# Reading the interface of a minibinder for a Marinomonas heme-binding protein

Target, a heme-binding protein from Marinomonas (possibly one domain of it): MLNIINKKELTTRAALALCSMAIDHAEQLGINICIAVVTTSGQQLASASMNNAPLISQGVAYKKAITAASFGIPTKEWQSKLADRNNTLFALQSEPNFTFLGGGLPIEMEGVVVGAIGISGGSEQQDIDCATKAINSLS

Starting design, a 64-residue minibinder: MKIEKKGADVAMEMLEMMDKGEGKTAEEIYDYVMEKYTMTELGREFIKEFKKIVEALIEEKKKQ

A model of the two together, with the target as the first chain:
């Protein structure tokens, strides 16, 4: 029986760096995004909204981050995983913290999910590109 | 003994167990995966909610 646990989590400083790096890439693409970075327990460590980003992108970025943290896979992968399971996909759409829209990515270090990032404001692929560039610049 | 698994993979295994049927309830499927696997805190919370989805899907199949 264990009375305490050890877990690996993303630091707040890493979360802030992710936001900054995602913004850098969004500026290169000419888009305005919102970013959310969460732990595996759902604590939001950092967020940012670019000026003129769509207001709804704040909530969508968070939803993407929470989904990716919960499941440990990019949010877009749900589109293929549930392609032949429409009833399941329909039931999941009522969940307030689930999305299959791309732009949510888990952050893995040493083979372990330590958090997730969610990005919204561009096209689906642009949101994914910003998240991917941000994660890759942490190494 | 618990094996670490991503919440997505646990959810898909629950759906596969449901497809195989053989009289299993959503609770039996849930208890099995929660005993066998460890996940992140958010993953565990979602799998608890996912049990309700599996239950509804099982009940839908019984009406056919």

The site combined a largely hydrophobic patch of the target, including Phe71, Trp78 and Leu92, with the loop around its Thr40. The binder's first helix lay along target Phe71, Trp78, Lys81 and Arg85, while its third ran from that loop toward Leu92 and Thr88. Salt bridges joined binder Lys6 to target Glu108 and binder Asp19 to target Arg85.

All structures here were computed, and every binding outcome is a prediction from a modelled interface, not a measurement. Each variant was built on the baseline, the best design up to that point, and substitutions always refer to the binder.

## Glu4→Ala

Glu4→Ala against the baseline was a tie in predicted binding. Neither side chain at this loop position made steady contact with the target, so there was probably little to lose. Binder Phe46 picked up target Glu95, but the starting design remained the baseline.

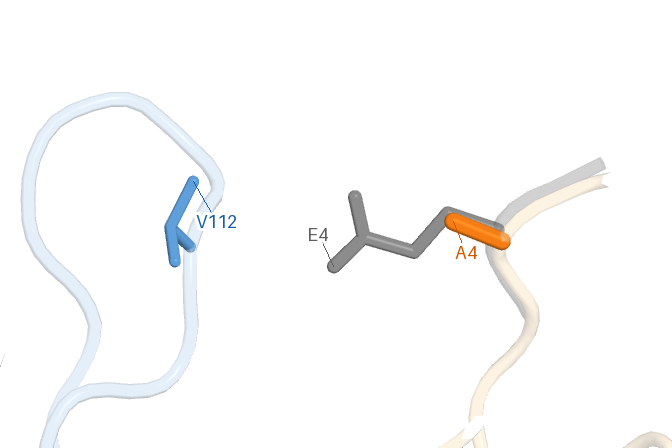
Glu4→Ala near target Val112, with the old side chain gray, the new one orange and target residues blue. Throughout, dashed lines are the polar contacts of just the one model drawn; the description keeps to bonds found in a majority of the models.

## Leu15→Tyr and Glu49→Asp

If these substitutions were made, binding would be expected to be severely compromised. Leu15, in the first helix, had rested against target Arg85 and Thr88, and Glu49, in the third, had sat near the like-charged target Glu95. The variant could not be placed reliably on the target and was dropped. Tyrosine may have been too bulky, and aspartate kept the negative charge, but their effects could not be separated.

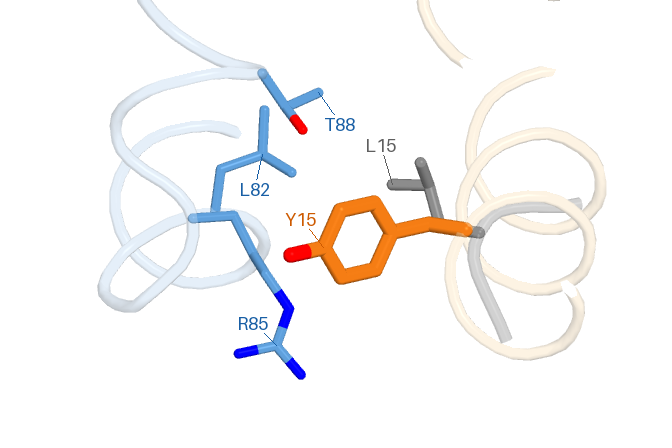
Leu15→Tyr with target Leu82, Arg85 and Thr88.

## Met18→Arg and Glu49→Val

This pair was predicted to improve binding, and the variant became the baseline. Position 18, in the first helix, had no steady target contact with either residue. Val49 leaned against target Glu95, replacing a carboxylate that had presumably repelled it. Binder Leu42, Phe46 and Phe50 gained target Ile66, Phe98 and Phe71, respectively, while binder Phe50 and Leu57 lost target Thr88. Relief of repulsion is a plausible explanation, although Val49 was not tested alone.

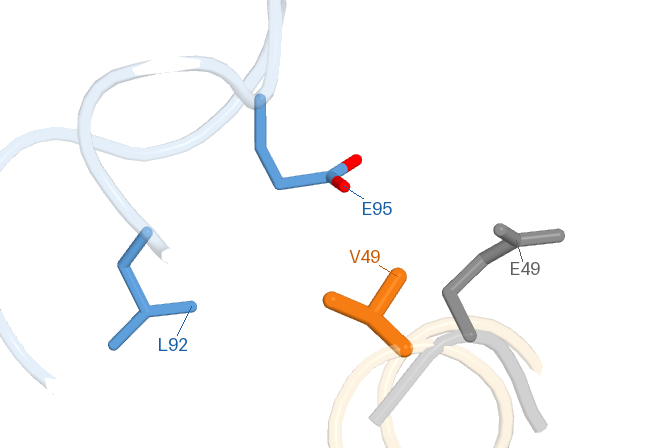
Glu49→Val with target Leu92 and Glu95.

## Thr40→Asn

With Thr40→Asn, the binder was predicted to hold the target more firmly. This loop residue kept its contact with the target's own Thr40 and added a hydrogen bond to the backbone of target Ala69. Asparagine's amide reaches farther than threonine's hydroxyl, which probably allowed the new bond. Asn40 was carried forward.

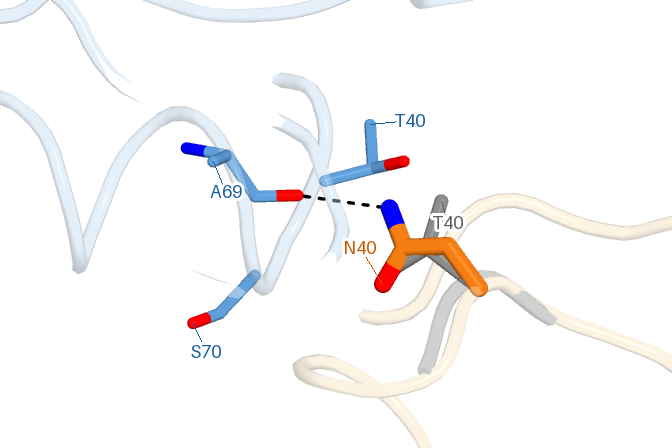
Binder Thr40→Asn with target Thr40, Ala69 and Ser70.

## Glu45→Lys and Phe46→Met

Against the baseline, the predicted advantage went to this variant, and both substitutions were kept. Position 45, in the third helix, made no steady contact before or after. Phe46 had touched target Ser70, Phe71, Asn97 and Phe98; Met46 kept the first two and reached Glu95, which binder Val49 no longer touched. Flexible methionine may have fitted better, or the charge reversal may have helped from a distance.

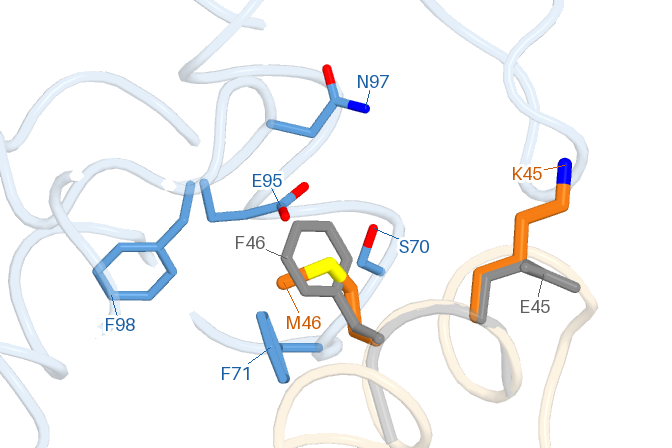
Phe46→Met and Glu45→Lys with target Ser70, Phe71, Glu95, Asn97 and Phe98.

## Ala11→Arg and Glu41→Pro

Had these substitutions been adopted, predicted binding would have suffered greatly. Ala11, in the first helix, had only grazed target Phe71 and Trp78, while Glu41, early in the third, had lain against target Ser41. No dependable bound arrangement emerged. A long, charged arginine may have suited the aromatic patch poorly, though this variant alone could not clear the proline.

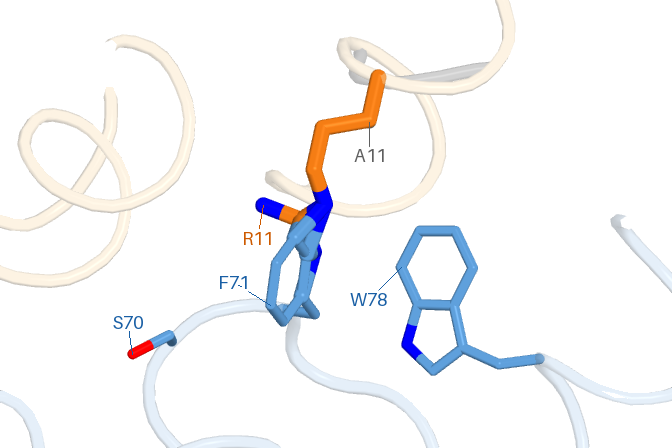
Ala11→Arg with target Ser70, Phe71 and Trp78.

## Gly7→Ala and Asn40→Thr

This pair made little difference to computed binding, and the baseline stood. In the first helix, Ala7 settled against target Phe71, which glycine had only brushed. Restoring threonine removed the hydrogen bond to target Ala69, and binder Leu42 lost its backbone bond to target Thr40. Binder Glu41 and Met46 also lost target Ser41 and Ser70, respectively. The added methyl group at position 7 may have offset these losses.

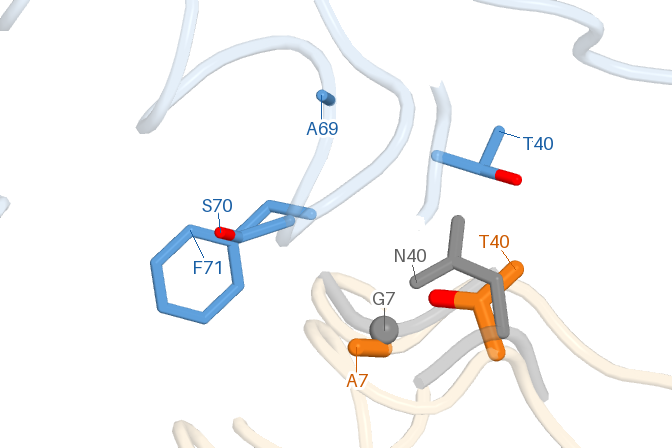
Binder Asn40→Thr and Gly7→Ala with target Thr40, Ala69, Ser70 and Phe71.

## Leu15→Ile and Leu42→Val

With these substitutions, the modelled binder held the target less firmly. Ile15 kept target Arg85 but lost Thr88. In the third helix, Val42 retained most of leucine's contacts and added a backbone hydrogen bond to target Ser70, but no longer reached Gly42. Both replacements branch close to the backbone and may have filled their spaces less well. Neither was kept.

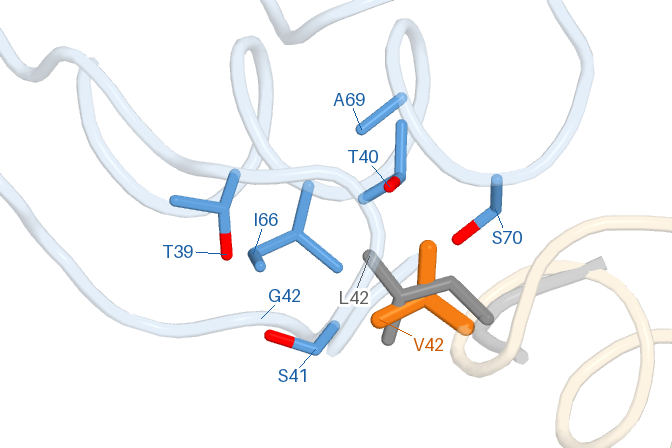
Leu42→Val with target Thr39 to Gly42, Ile66, Ala69 and Ser70.

## Lys6→Gly and Ala11→Glu

Between this variant and the baseline, the predicted advantage lay heavily with the baseline. The variant had no trustworthy placement on the target. Glycine removed the loop side chain that had paired with target Glu108, at a position also hydrogen-bonded to the Gly72 backbone. Glu11 again brought a charge beside target Phe71 and Trp78. Either change could have been responsible.

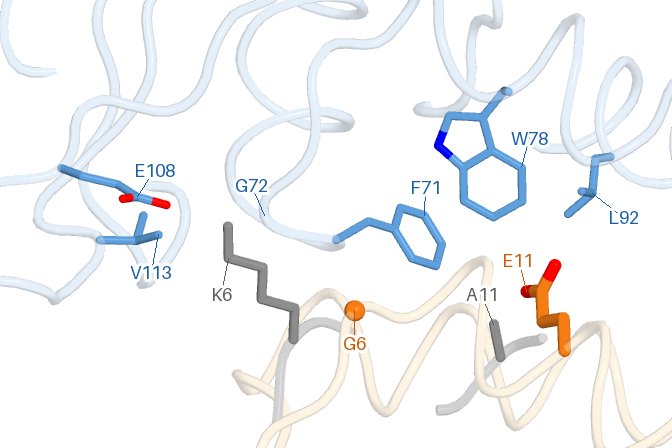
Lys6→Gly and Ala11→Glu with target Phe71, Gly72, Trp78, Leu92, Glu108 and Val113.

## Met46→Ile

If Met46→Ile were made, binding would be expected to weaken, so methionine stayed. Isoleucine still touched target Ser70 and Phe71 but not Glu95. Binder Gly7 gained a backbone hydrogen bond to target Phe71, while binder Met12 lost target Lys81 and binder Phe50 lost target Trp78. This isolated change suggested that a long, unbranched side chain fitted better here.

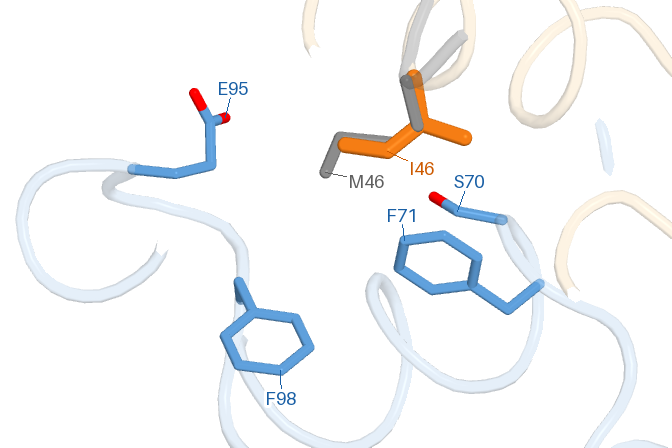
Met46→Ile with target Ser70, Phe71, Glu95 and Phe98.

## Lys45→Leu and Met46→Phe

This pair was predicted to impair binding greatly and was set aside. Leu45, like lysine, had no steady target contact. Phe46 traded target Glu95 for its former partners Asn97 and Phe98, and binder Val49 regained Glu95. These contacts did not explain so large a drop, particularly as an earlier baseline had carried Phe46.

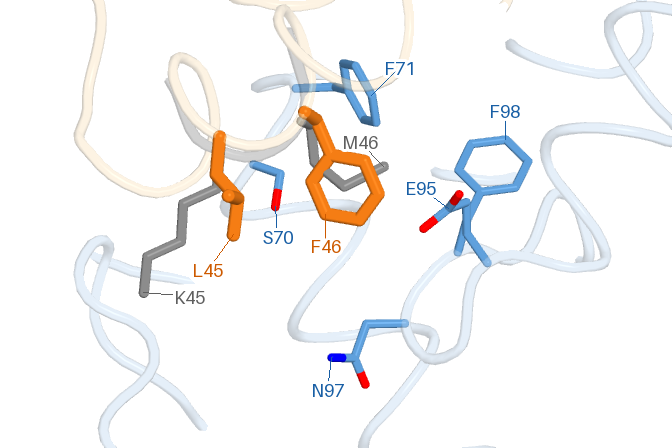
Met46→Phe and Lys45→Leu with target Ser70, Phe71, Glu95, Asn97 and Phe98.

## Ala8→Met and Met12→Gln

With these first-helix substitutions, the binder was expected to hold the target far less firmly. Ala8 had nestled against target Phe71, Ile73 and Trp78, with a backbone hydrogen bond to Phe71. Met8 instead touched Trp78, Lys81 and Leu82, and Gln12 exchanged methionine's packing against Lys81 for a hydrogen bond to its backbone. The binder shifted, breaking the salt bridge from its Lys6 to target Glu108. Methionine had probably outgrown alanine's space, and the baseline was retained.

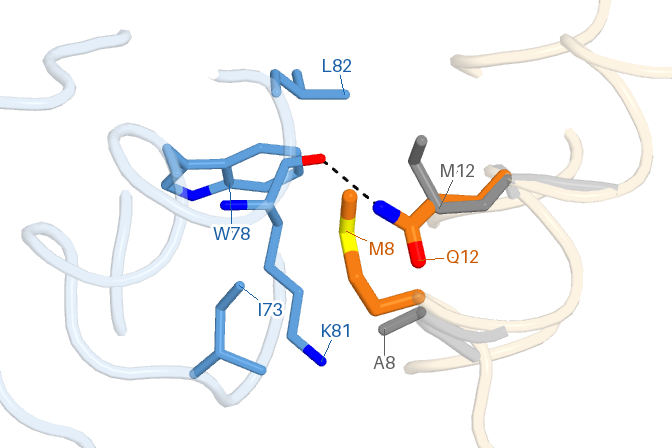
Ala8→Met and Met12→Gln with target Ile73, Trp78, Lys81 and Leu82, the old binder laid onto the new pose.

## Leu15→Ile and Ile53→Met

Set against the baseline, this variant was at a large predicted disadvantage and was discarded. Ile15 again lost target Thr88. In the third helix, Met53 touched the same target residues as isoleucine: Thr88, Ala91 and Leu92. Shared partners need not mean an equally good fit, but the contacts left the size of the loss unexplained.

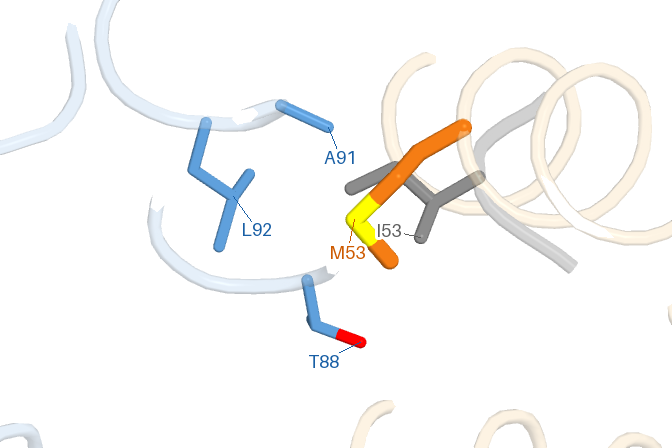
Ile53→Met with target Thr88, Ala91 and Leu92.

## Ala8→Leu and Leu15→Met

If this pair were introduced, predicted binding would be much weaker, so it was not kept. Leu8 retained alanine's packing partners and added target Lys81, but lost the backbone hydrogen bond to Phe71. Met15 lost target Thr88, and binder Leu42 lost its backbone bond to target Thr40. Extra bulk at position 8 may have held the binder away from the target's backbone.

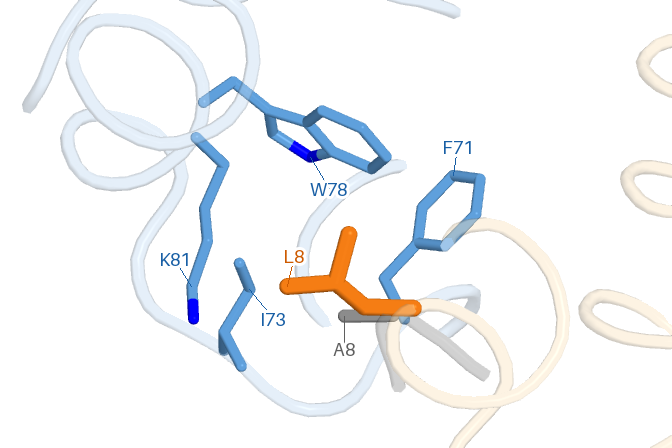
Ala8→Leu with target Phe71, Ile73, Trp78 and Lys81.

## Ala8→Ile and Leu42→Glu

These substitutions sharply weakened modelled binding and were rejected. Ile8, like leucine, reached target Lys81 but lacked the backbone bond to Phe71. Glu42 kept only target Ser70, giving up Ala69, the Thr40 loop and the backbone bond there. Binder Met46 also lost target Ser70 and Glu95. A carboxylate was probably a poor replacement in the uncharged niche that leucine had filled.

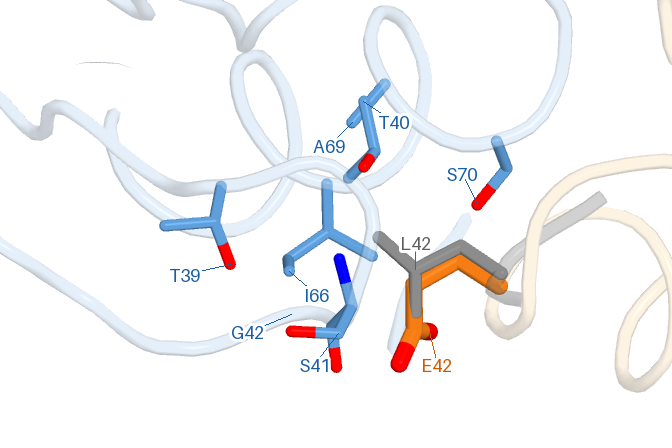
Leu42→Glu with target Thr39 to Gly42, Ile66, Ala69 and Ser70.

## Gly7→Ala and Glu41→Pro

With this pair, the binder was predicted to hold the target about as firmly, leaving the baseline unchanged. Ala7 again met target Phe71. Pro41 only skimmed target Thr40 and Ser41, and binder Met46 lost target Ser70. Proline is often tolerated at the start of a helix, and its acceptance here pointed to Arg11 as the likelier problem in their earlier pairing.

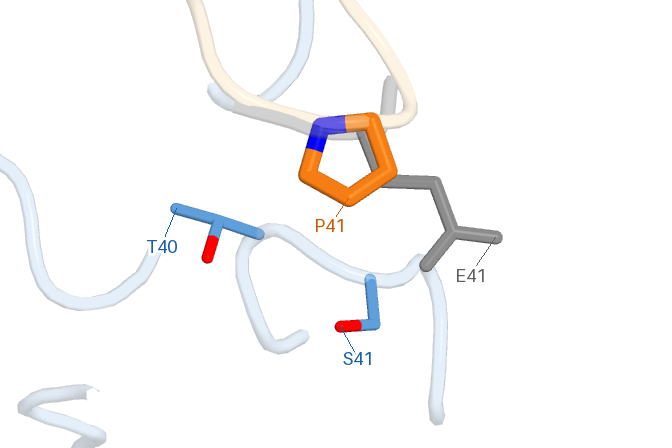
Glu41→Pro with target Thr40 and Ser41.

## What this target wants from a binder

The best design carried Met18→Arg, Thr40→Asn, Glu45→Lys, Phe46→Met and Glu49→Val. It was predicted to bind far better than the start, with a confidently modelled interface.

Final design: MKIEKKGADVAMEMLEMRDKGEGKTAEEIYDYVMEKYTMNELGRKMIKVFKKIVEALIEEKKKQ

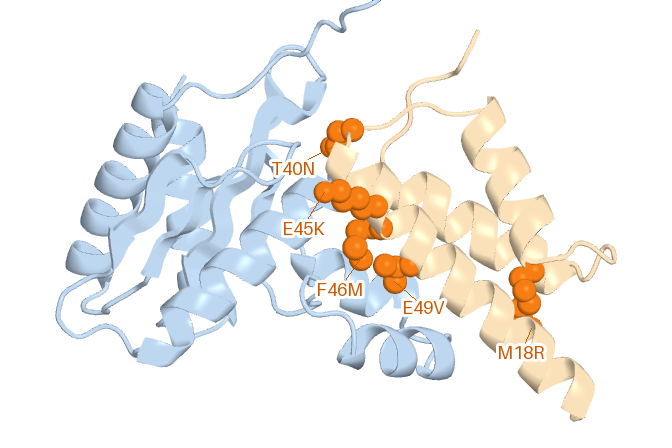
The final complex, with the target pale blue, the binder pale orange and side chains that differ from the start as orange spheres.

Along the binder's first helix, the predictions favored small residues beside target Phe71 and Trp78: alanine at 8 and 11, and glycine or alanine at 7. Every enlargement of Ala8 lost the backbone bond to target Phe71. Leu15 spanned target Arg85 and Thr88, Met12 met target Lys81, and Lys6 and Asp19 supplied salt bridges, although Asp19 was never varied.

On the other side, the predictions favored the amide of binder Asn40 for the target Ala69 backbone, Leu42 against the target's Thr40 loop, flexible Met46 by target Ser70 and Phe71, and uncharged Val49 near target Glu95. Binder Phe50, also never varied, and Ile53 covered the hydrophobic surface around target Leu92.

The predictions argued against bulk at binder position 8, long charged residues at 11, replacing Leu15 or Leu42, isoleucine at 46 and an acid at 49. Apart from isoleucine at 46, these warnings came from paired substitutions, so they remain inferences about each individual position.